Designing a nanobody against a HicA family toxin

The target is a HicA family addiction module toxin from a Bacteroidales bacterium.

Target sequence: MKFKIKINEDTSFSDIRLELENLRAAPVTEIPLNHLRKIIEFLGASEVPASGSSVRFRHHILDDHPYYHGYFQIHKIHKGGDKDQIKKNDYSRILHPTLITIIELLEK

Starting nanobody, numbered sequentially along the chain: QVQLVESGGGLVQPRGSLRLSCAASGFVGLIRGVSWYRQAPGKEREMVSTIGFFSGSLNYSDSVKGRFTISRDNAKNTVYLHMNSLKPEDTAVYYCNARYFRTSPWGQGTQVTVSS

Predicted structure:
Amino acid sequence: MKFKIKINEDTSFSDIRLELENLRAAPVTEIPLNHLRKIIEFLGASEVPASGSSVRFRHHILDDHPYYHGYFQIHKIHKGGDKDQIKKNDYSRILHPTLITIIELLEK
Amino acid sequence: QVQLVESGGGLVQPRGSLRLSCAASGFVGLIRGVSWYRQAPGKEREMVSTIGFFSGSLNYSDSVKGRFTISRDNAKNTVYLHMNSLKPEDTAVYYCNARYFRTSPWGQGTQVTVSS
């Protein structure tokens, strides 16, 4: 399944919310990591060093959040090169709620 | 918040070159793109060039196409305007403007003067 949102300078947070829901509803077991990276970067986060299969991000809007303390992470499935994946269940359980929280904080 | 500071302006002879810098600070991760504008005395502010941070699109006004190049250095959070083949009509204050998710902050401007 190809993930087709085209993120550009005109993309709205409503467009991102729709894509995050489409990813949660998609009949897939894995989501391309690079697709999620585009969304995460668009929301203002940057990737930071991490060990092993961890993929870790920094977002300043989360600095005072009592759970996140400025950071969030998820584990990847290593496929090599640009082909790494995120388990759909981990996206739905961990990353989806985190990204919605970021959008809500940015919109306040 | 995001703040923008322009630099690199100055006095240059016709057909000379300058590089302008637009340095961003603050919550720079939310910048979607940067545009250069200019305003000559007695004229309205006009778009010169735009770079989109996600599409990679580059746009130039007709008056500067082929002479000016916009570029970005992500590591320094800086956008450049490389100006070549400068003409007296390029004399203006040059401003950078960020497309920042809910607002469009401006820098203070940098003067470019092309003397004949």

All the structures and binding effects described here are predicted by computation, and none is measured in a laboratory.

What happens when the nanobody takes Phe27Asn, Phe54Leu and Arg102Asp together? It is predicted to bind worse. In CDR1, Phe27 rests against the target's His60, which asparagine only grazes. In CDR2, Leu54 keeps contact with the target's Asn8, Glu9 and Phe42 but gives up Ile7 and Glu41. In CDR3, Arg102 hydrogen-bonds to the backbone of the target's Glu107, whereas aspartate bonds to the backbone of Phe13 and puts a negative charge near that glutamate. The pose shifts, and the binder's Arg32, Phe53 and Arg99 lose hydrogen bonds to the target's Glu9 and Thr11, although Arg32 finds a new one at Phe42. Charge repulsion and lost packing could both contribute. The starting design remains the current lead.

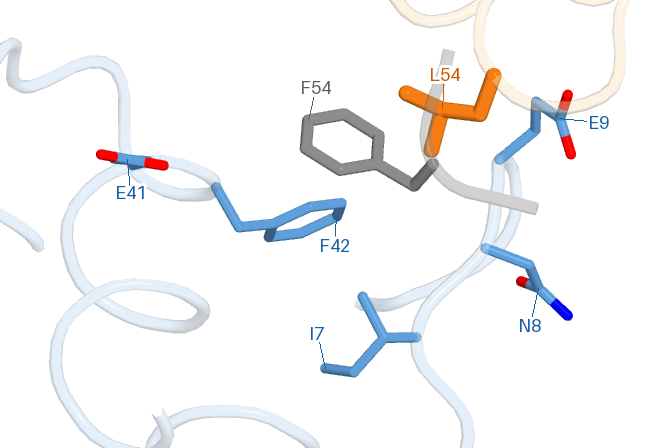
Phe54Leu beside the target's Ile7, Asn8, Glu9, Glu41 and Phe42, with the old side chain in gray, the new one in orange and target residues in blue. These views use one predicted model apiece and draw its polar contacts as dashes; the text follows the consensus of the predictions, so the two can differ.

How does the design fare with Gly29Ser, Phe53Arg and Arg99His? Predicted binding is far weaker, with no reliable placement on the target. In the current lead, Gly29 of CDR1 only skims the surface, while Phe53 of CDR2 bonds through its backbone to the target's Glu9. Arg99 of CDR3 bonds to the Glu9 backbone and forms a salt bridge with the target's Asp10. Histidine is shorter and mostly uncharged, so it would probably lose that bridge, though the trial cannot single it out.

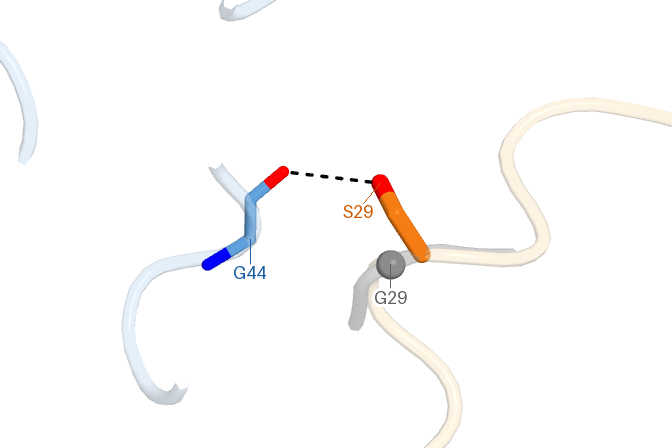
Gly29Ser near the target's Gly44.

What about Arg32Lys, Ser55Leu and Arg102Lys? The variant is predicted to bind much worse, and its position is uncertain. Arg32 of CDR1 lies against the target's Glu9 and Phe42 and bonds to the Thr11 backbone. Lysine keeps the charge at both 32 and 102 but lacks arginine's flat, branched hydrogen-bonding tip. Ser55 of CDR2 bonds to the target's Glu9 through both backbone and side chain, and leucine has no hydroxyl to offer. The current lead stands.

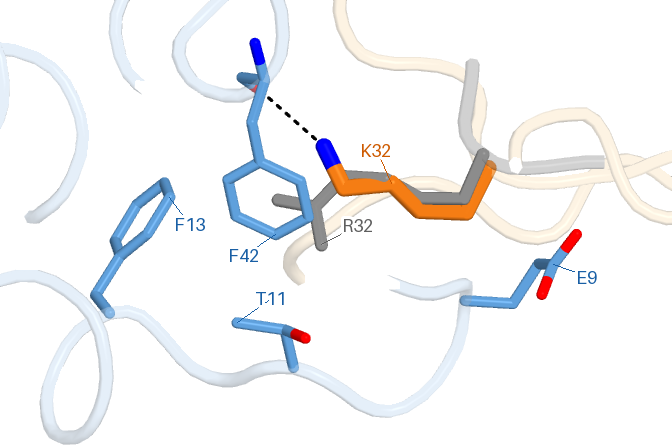
Arg32Lys with the target's Glu9, Thr11, Phe13 and Phe42.

Now suppose the mutations are Gly52Ser, Ser55Tyr and Phe101Val: what follows? They are expected to reduce affinity sharply, leaving no dependable model of the complex. Gly52 of CDR2 sits at the edge of the target's Glu9, and tyrosine at 55 would carry its hydroxyl much farther out than serine does. Phe101 of CDR3 nestles against the target's Phe13 and Leu106, which the smaller valine may not reach.

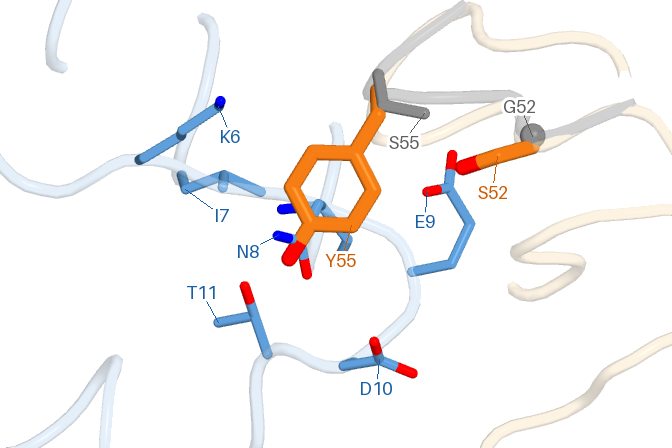
Ser55Tyr and Gly52Ser, laid onto the earlier design's pose, by the target's Lys6 through Thr11.

Where do Phe27Tyr, Arg32Gly and Phe54Met take us? To far weaker predicted binding and no convincing pose. Glycine removes the whole side chain that lies between the target's Glu9, Thr11 and Phe42. Methionine swaps the rigid ring beside the target's Ile7 and Phe42 for a flexible chain, and tyrosine adds a hydroxyl to the ring near its His60. Losing the arginine is the most drastic change, but its share is unknown.

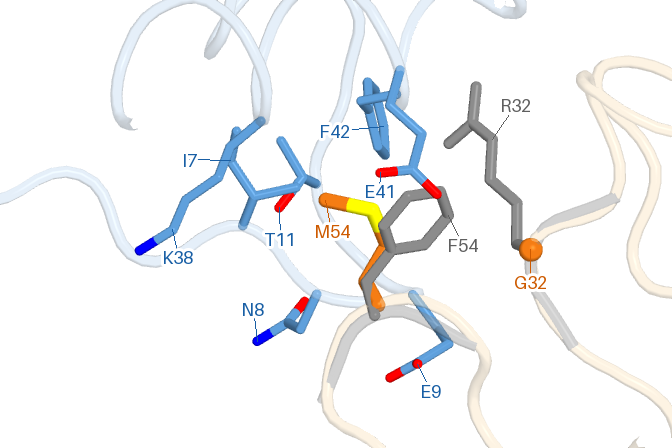
Phe54Met and Arg32Gly, laid onto the earlier design's pose, near the target's Ile7, Glu9, Thr11 and Phe42.

And if we try Leu30Ile, Arg32Glu and Phe54Tyr? This nanobody is predicted to bind far worse and cannot be placed with confidence. Leu30 of CDR1 sits against the target's Gly44 and Leu106, where isoleucine would present a different shape, and Tyr54 adds a polar group to a partly nonpolar contact. Glu32 reverses a charge next to the target's Glu9, which plausibly adds repulsion. The starting design is still the current lead.

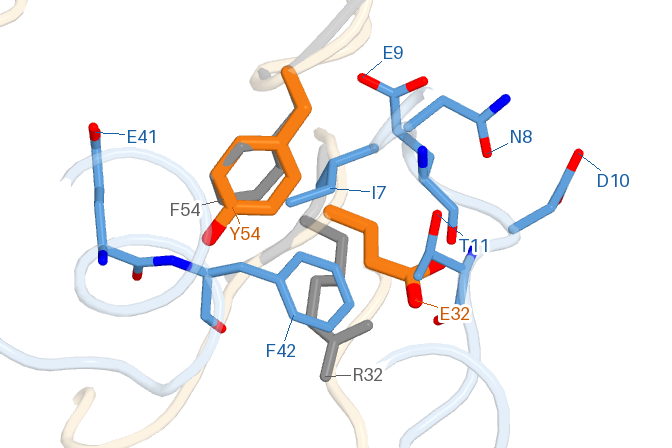
Phe54Tyr and Arg32Glu, laid onto the earlier design's pose, near the target's Glu9, Asp10, Glu41 and Phe42.

What does Phe101Tyr do alone? It is expected to enhance affinity. The ring rests on the target's Phe13 and Leu106 just as before, and no hydrogen bond appears for the new hydroxyl. Nearby, the binder's Arg102 gains a bond to the backbone of the target's Lys108, while Arg99 loses some packing against Asp10. A small adjustment of CDR3 may be responsible, but the contacts do not clearly explain the gain. This design becomes the current lead.

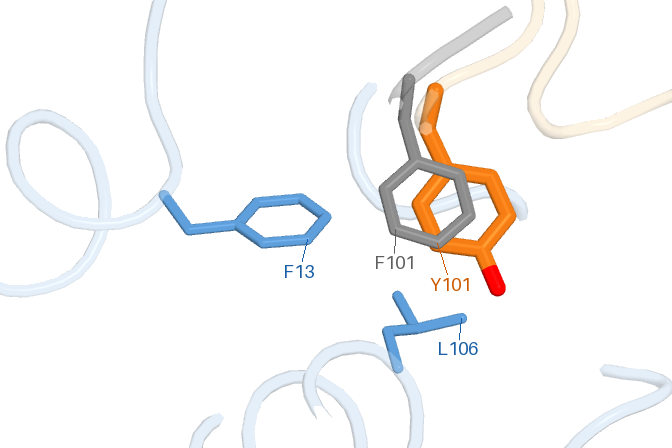
Phe101Tyr with the target's Phe13 and Leu106.

With Tyr101 in place, what comes of Phe27Arg, Arg32Ala and Ser55Phe? Predicted binding is much weaker, and no trustworthy pose emerges. In the current lead, Phe27 lies across the target's His59, His60 and Ile61, and arginine would replace that ring with a flexible, charged chain. Alanine is too short to do Arg32's work, and phenylalanine cannot make Ser55's side-chain bond to the target's Glu9. Any or all of these could matter.

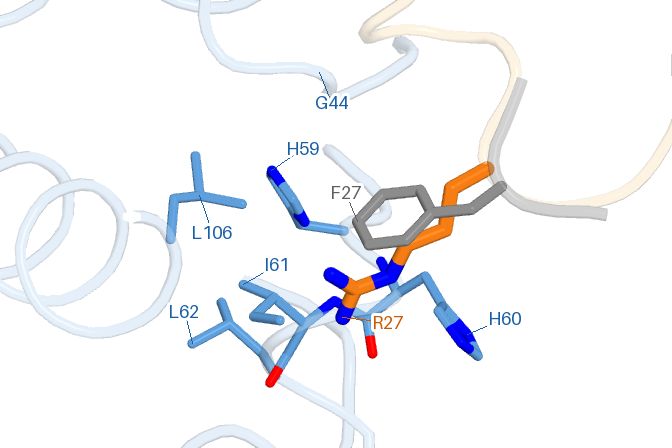
Phe27Arg, laid onto the earlier design's pose, beside the target's His59, His60 and Ile61.

What would you expect from Gly52Phe, Phe54Leu and Tyr101Trp? The combination is predicted to bind far worse, with its placement unresolved. It puts a large ring where glycine borders the target's Glu9, shrinks the side chain against its Ile7 and Phe42, and enlarges the one against its Phe13 and Leu106. Crowding at 52 or 101 is a reasonable guess. The current lead is unchanged.

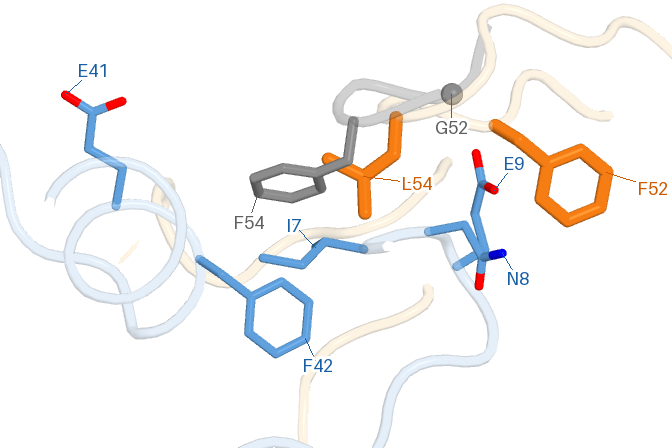
Phe54Leu and Gly52Phe near the target's Ile7, Asn8, Glu9, Glu41 and Phe42.

How do Phe54Ile, Ser55Thr and Arg102Lys compare? Predicted binding is stronger. Ile54 keeps the contacts with the target's Ile7, Asn8 and Phe42, retains its backbone bond to Glu9, and now also presses against that residue. Thr55 preserves serine's hydrogen bonds to Glu9 and adds packing on Asn8 and Glu9. Lys102 holds the backbone of the target's Lys108 but releases Glu107, and the binder's Arg32 and Arg99 no longer pack against Glu9.

Isoleucine and threonine both branch close to the backbone, which may let CDR2 fit this target loop more snugly, though no mutation can take the credit alone. Notice that Arg102Lys also appeared in a poorly faring trial, so it cannot be ruinous in every setting. All three mutations enter the current lead.

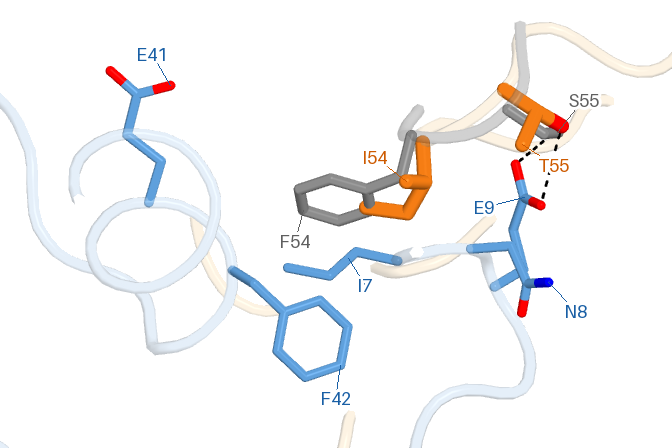
Phe54Ile and Ser55Thr with the target's Ile7, Asn8, Glu9, Glu41 and Phe42.

What difference does Gly29Leu make? Predicted binding is essentially unchanged. Glycine only brushes the target's Glu41 and Gly44, whereas leucine settles against Gly44. Meanwhile the binder's neighboring Leu30 loses contact with the target's Leu43, so gain and loss may cancel. The current lead keeps its glycine.

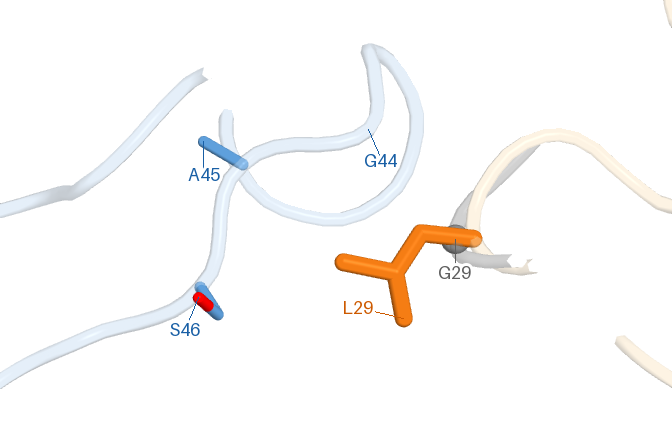
Gly29Leu near the target's Gly44, Ala45 and Ser46.

And Ser57Thr, in CDR2? It is predicted to bind about equally well. Serine makes only a glancing contact with the target's Glu9, and threonine makes no lasting one. The same substitution that adds packing at 55 apparently has little to act on here, and it is not kept.

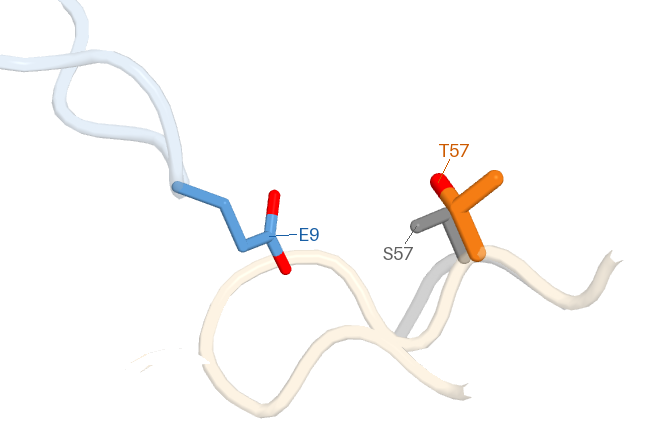
Ser57Thr near the target's Glu9.

What about Val28Thr, in CDR1? It is expected to reduce affinity greatly. Val28 has no persistent contact with the target. Threonine, similar in shape but polar, comes to rest on the target's His60, while the binder's Phe27 loses its contact there. Valine may help hold CDR1 in shape, although this exchange hardly explains so large a drop. The current lead keeps Val28.

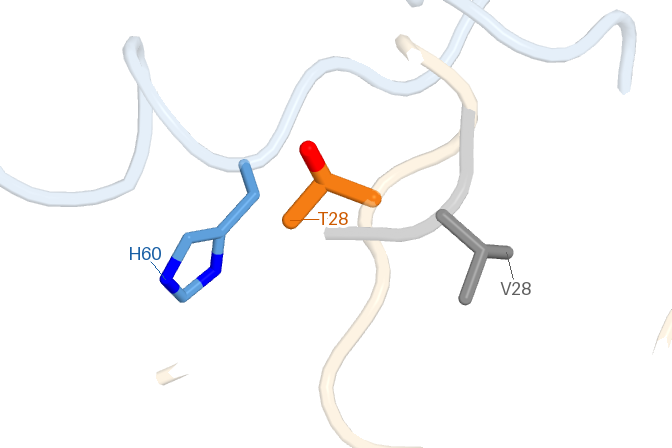
Val28Thr beside the target's His60.

How does the nanobody respond to Arg32Asn, Gly52His and Ile54Lys? It is predicted to bind much worse, with no reliable pose. Asparagine is probably too short to reach the target's Thr11 and Phe42 as arginine does. Histidine adds bulk beside the target's Glu9, and lysine brings a charge to where isoleucine meets its nonpolar Ile7 and Phe42. Evidently, adding positive charge near an acidic loop guarantees nothing.

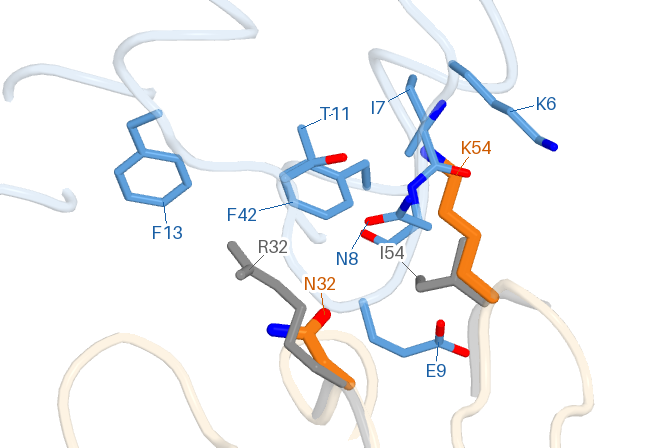
Ile54Lys and Arg32Asn, laid onto the earlier design's pose, near the target's Ile7, Glu9, Thr11 and Phe42.

What is the effect of Thr103Ser, in CDR3? Predicted binding stays about the same. Neither residue keeps any regular contact with the target, so removing a methyl group here probably matters little. The current lead retains threonine.

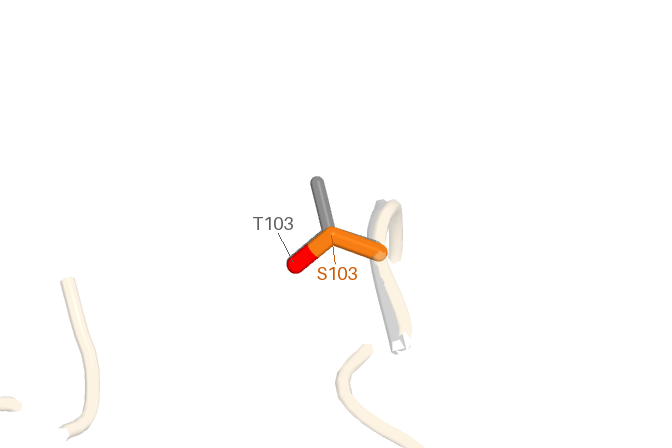
Thr103Ser, with no target residue close enough to be drawn.

What if CDR1 takes Phe27Tyr, Leu30Phe and Arg32Gln at once? Predicted binding is far weaker, and the arrangement of the complex is uncertain. Tyrosine alters the ring on the target's His60, and phenylalanine may be too bulky where Leu30 fits against its Leu43, Gly44 and Leu106. Glutamine can hydrogen-bond but lacks arginine's length and charge. Every replacement of Arg32 so far has come with a large predicted loss, though always alongside other mutations.

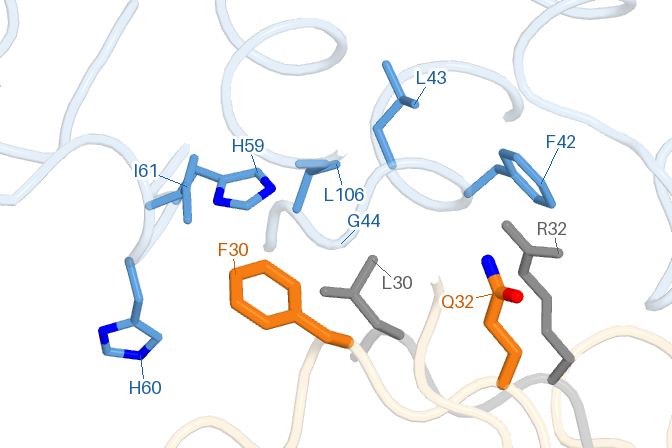
Leu30Phe and Arg32Gln near the target's Phe42, Leu43, Gly44, His60 and Leu106.

What does Tyr101Trp do by itself? It is predicted to bind worse. Tryptophan stays on the target's Phe13 but trades Leu106 for Glu107, and the binder's Lys102 gains a bond to the Glu107 backbone. The double ring seems to fit the nonpolar patch less well than a single ring, and the added bond does not compensate. Tyr101 stays in the current lead.

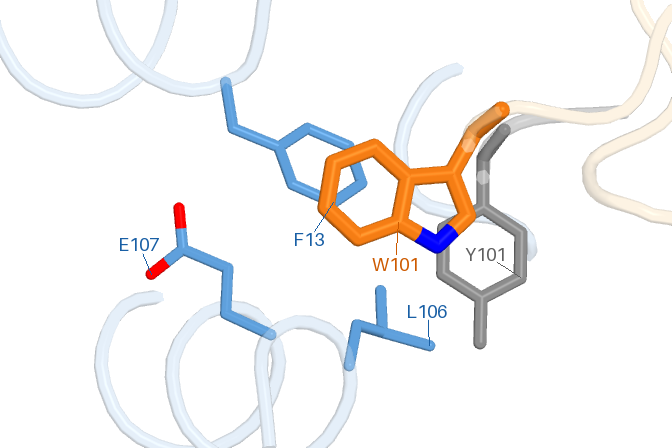
Tyr101Trp with the target's Phe13, Leu106 and Glu107.

How about Gly29Leu together with Gly33Ser and Leu58Thr? The set is expected to leave affinity much as it was. Leu29 again lies against the target's Gly44, while position 33 in CDR1 and position 58 in CDR2 make no sustained target contact before or after. These sites seem tolerant of the changes, and none is carried forward.

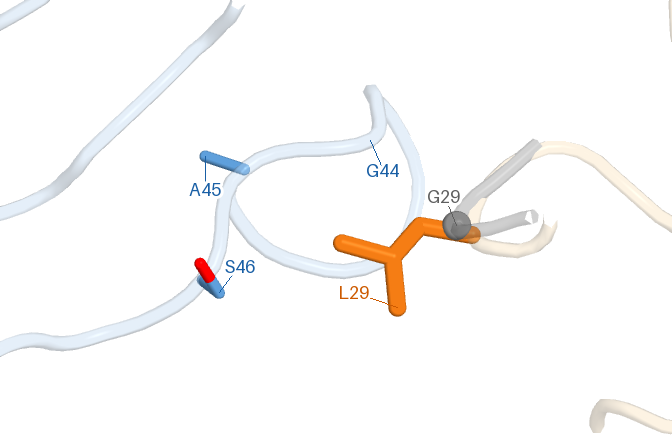
Gly29Leu by the target's Gly44, Ala45 and Ser46.

What results from Val28Thr, Ile54Phe and Lys102Gly? The variant is predicted to bind far worse, without a credible pose. Phenylalanine restores the original ring beside the target's Ile7 and Phe42, and glycine removes the side chain of the residue that bonds to its Lys108 backbone. Val28Thr produces a large predicted loss on its own, so we learn little about the other two mutations.

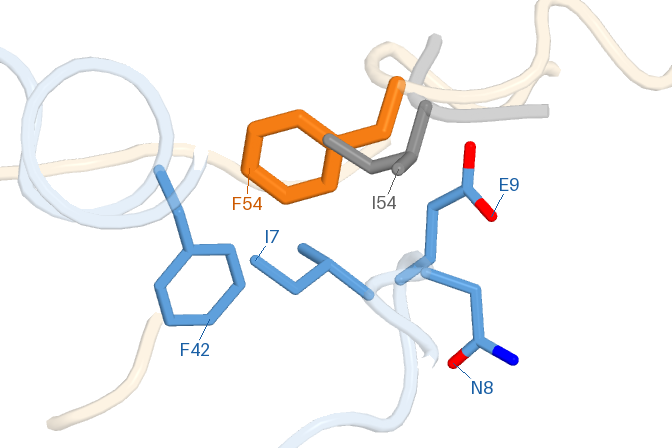
Ile54Phe with the target's Ile7, Asn8, Glu9 and Phe42.

The best design overall therefore carries Phe54Ile, Ser55Thr, Phe101Tyr and Arg102Lys. It is predicted to bind far better than the starting nanobody, although its modelled interface is only moderately certain.

Its sequence is: QVQLVESGGGLVQPRGSLRLSCAASGFVGLIRGVSWYRQAPGKEREMVSTIGFITGSLNYSDSVKGRFTISRDNAKNTVYLHMNSLKPEDTAVYYCNARYYKTSPWGQGTQVTVSS

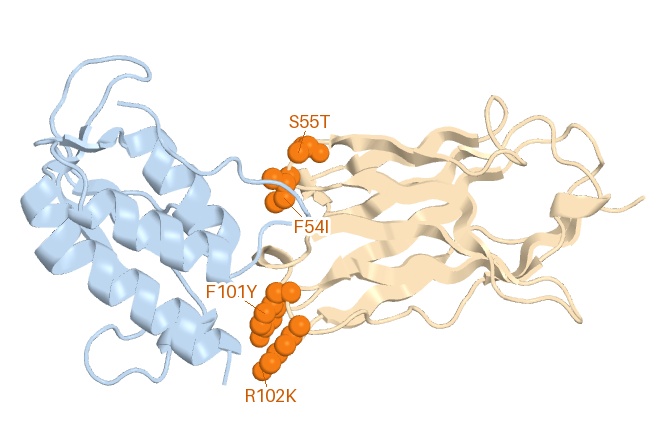
The whole final complex, with the target in pale blue, the binder in pale orange and the side chains that differ from the start as orange spheres.

So what does this target want from a binder? The predictions favor a close hold on its loop from Ile7 to Thr11, centered on Glu9. The binder supplies backbone hydrogen bonds from positions 53 to 55, with a nonpolar side chain at 54 and a small hydroxyl-bearing one at 55, best as isoleucine and threonine together. Arg32 reaches the target's Thr11 and Phe42, and Arg99 pairs with its Asp10. Both arginines appear worth keeping, though neither is tested alone.

On the target's helices, the predictions favor a single aromatic ring at binder position 101, preferably tyrosine, against Phe13 and Leu106. They also favor retaining the binder's Leu30 against the target's Leu43, Gly44 and Leu106, its Phe27 against His60, and a positive residue at 102 near the target's C-terminus. Binder positions 29, 33, 57, 58 and 103 accept the changes in the neutral trials without predicted gain. The clearest things to avoid are threonine at 28 and tryptophan at 101, each unfavorable by itself. With less certainty, because they come only in combinations, the predictions also disfavor replacing Gly52, large side chains at 55, a charge at 54, and acidic residues at 32 or 102 facing the target's glutamates.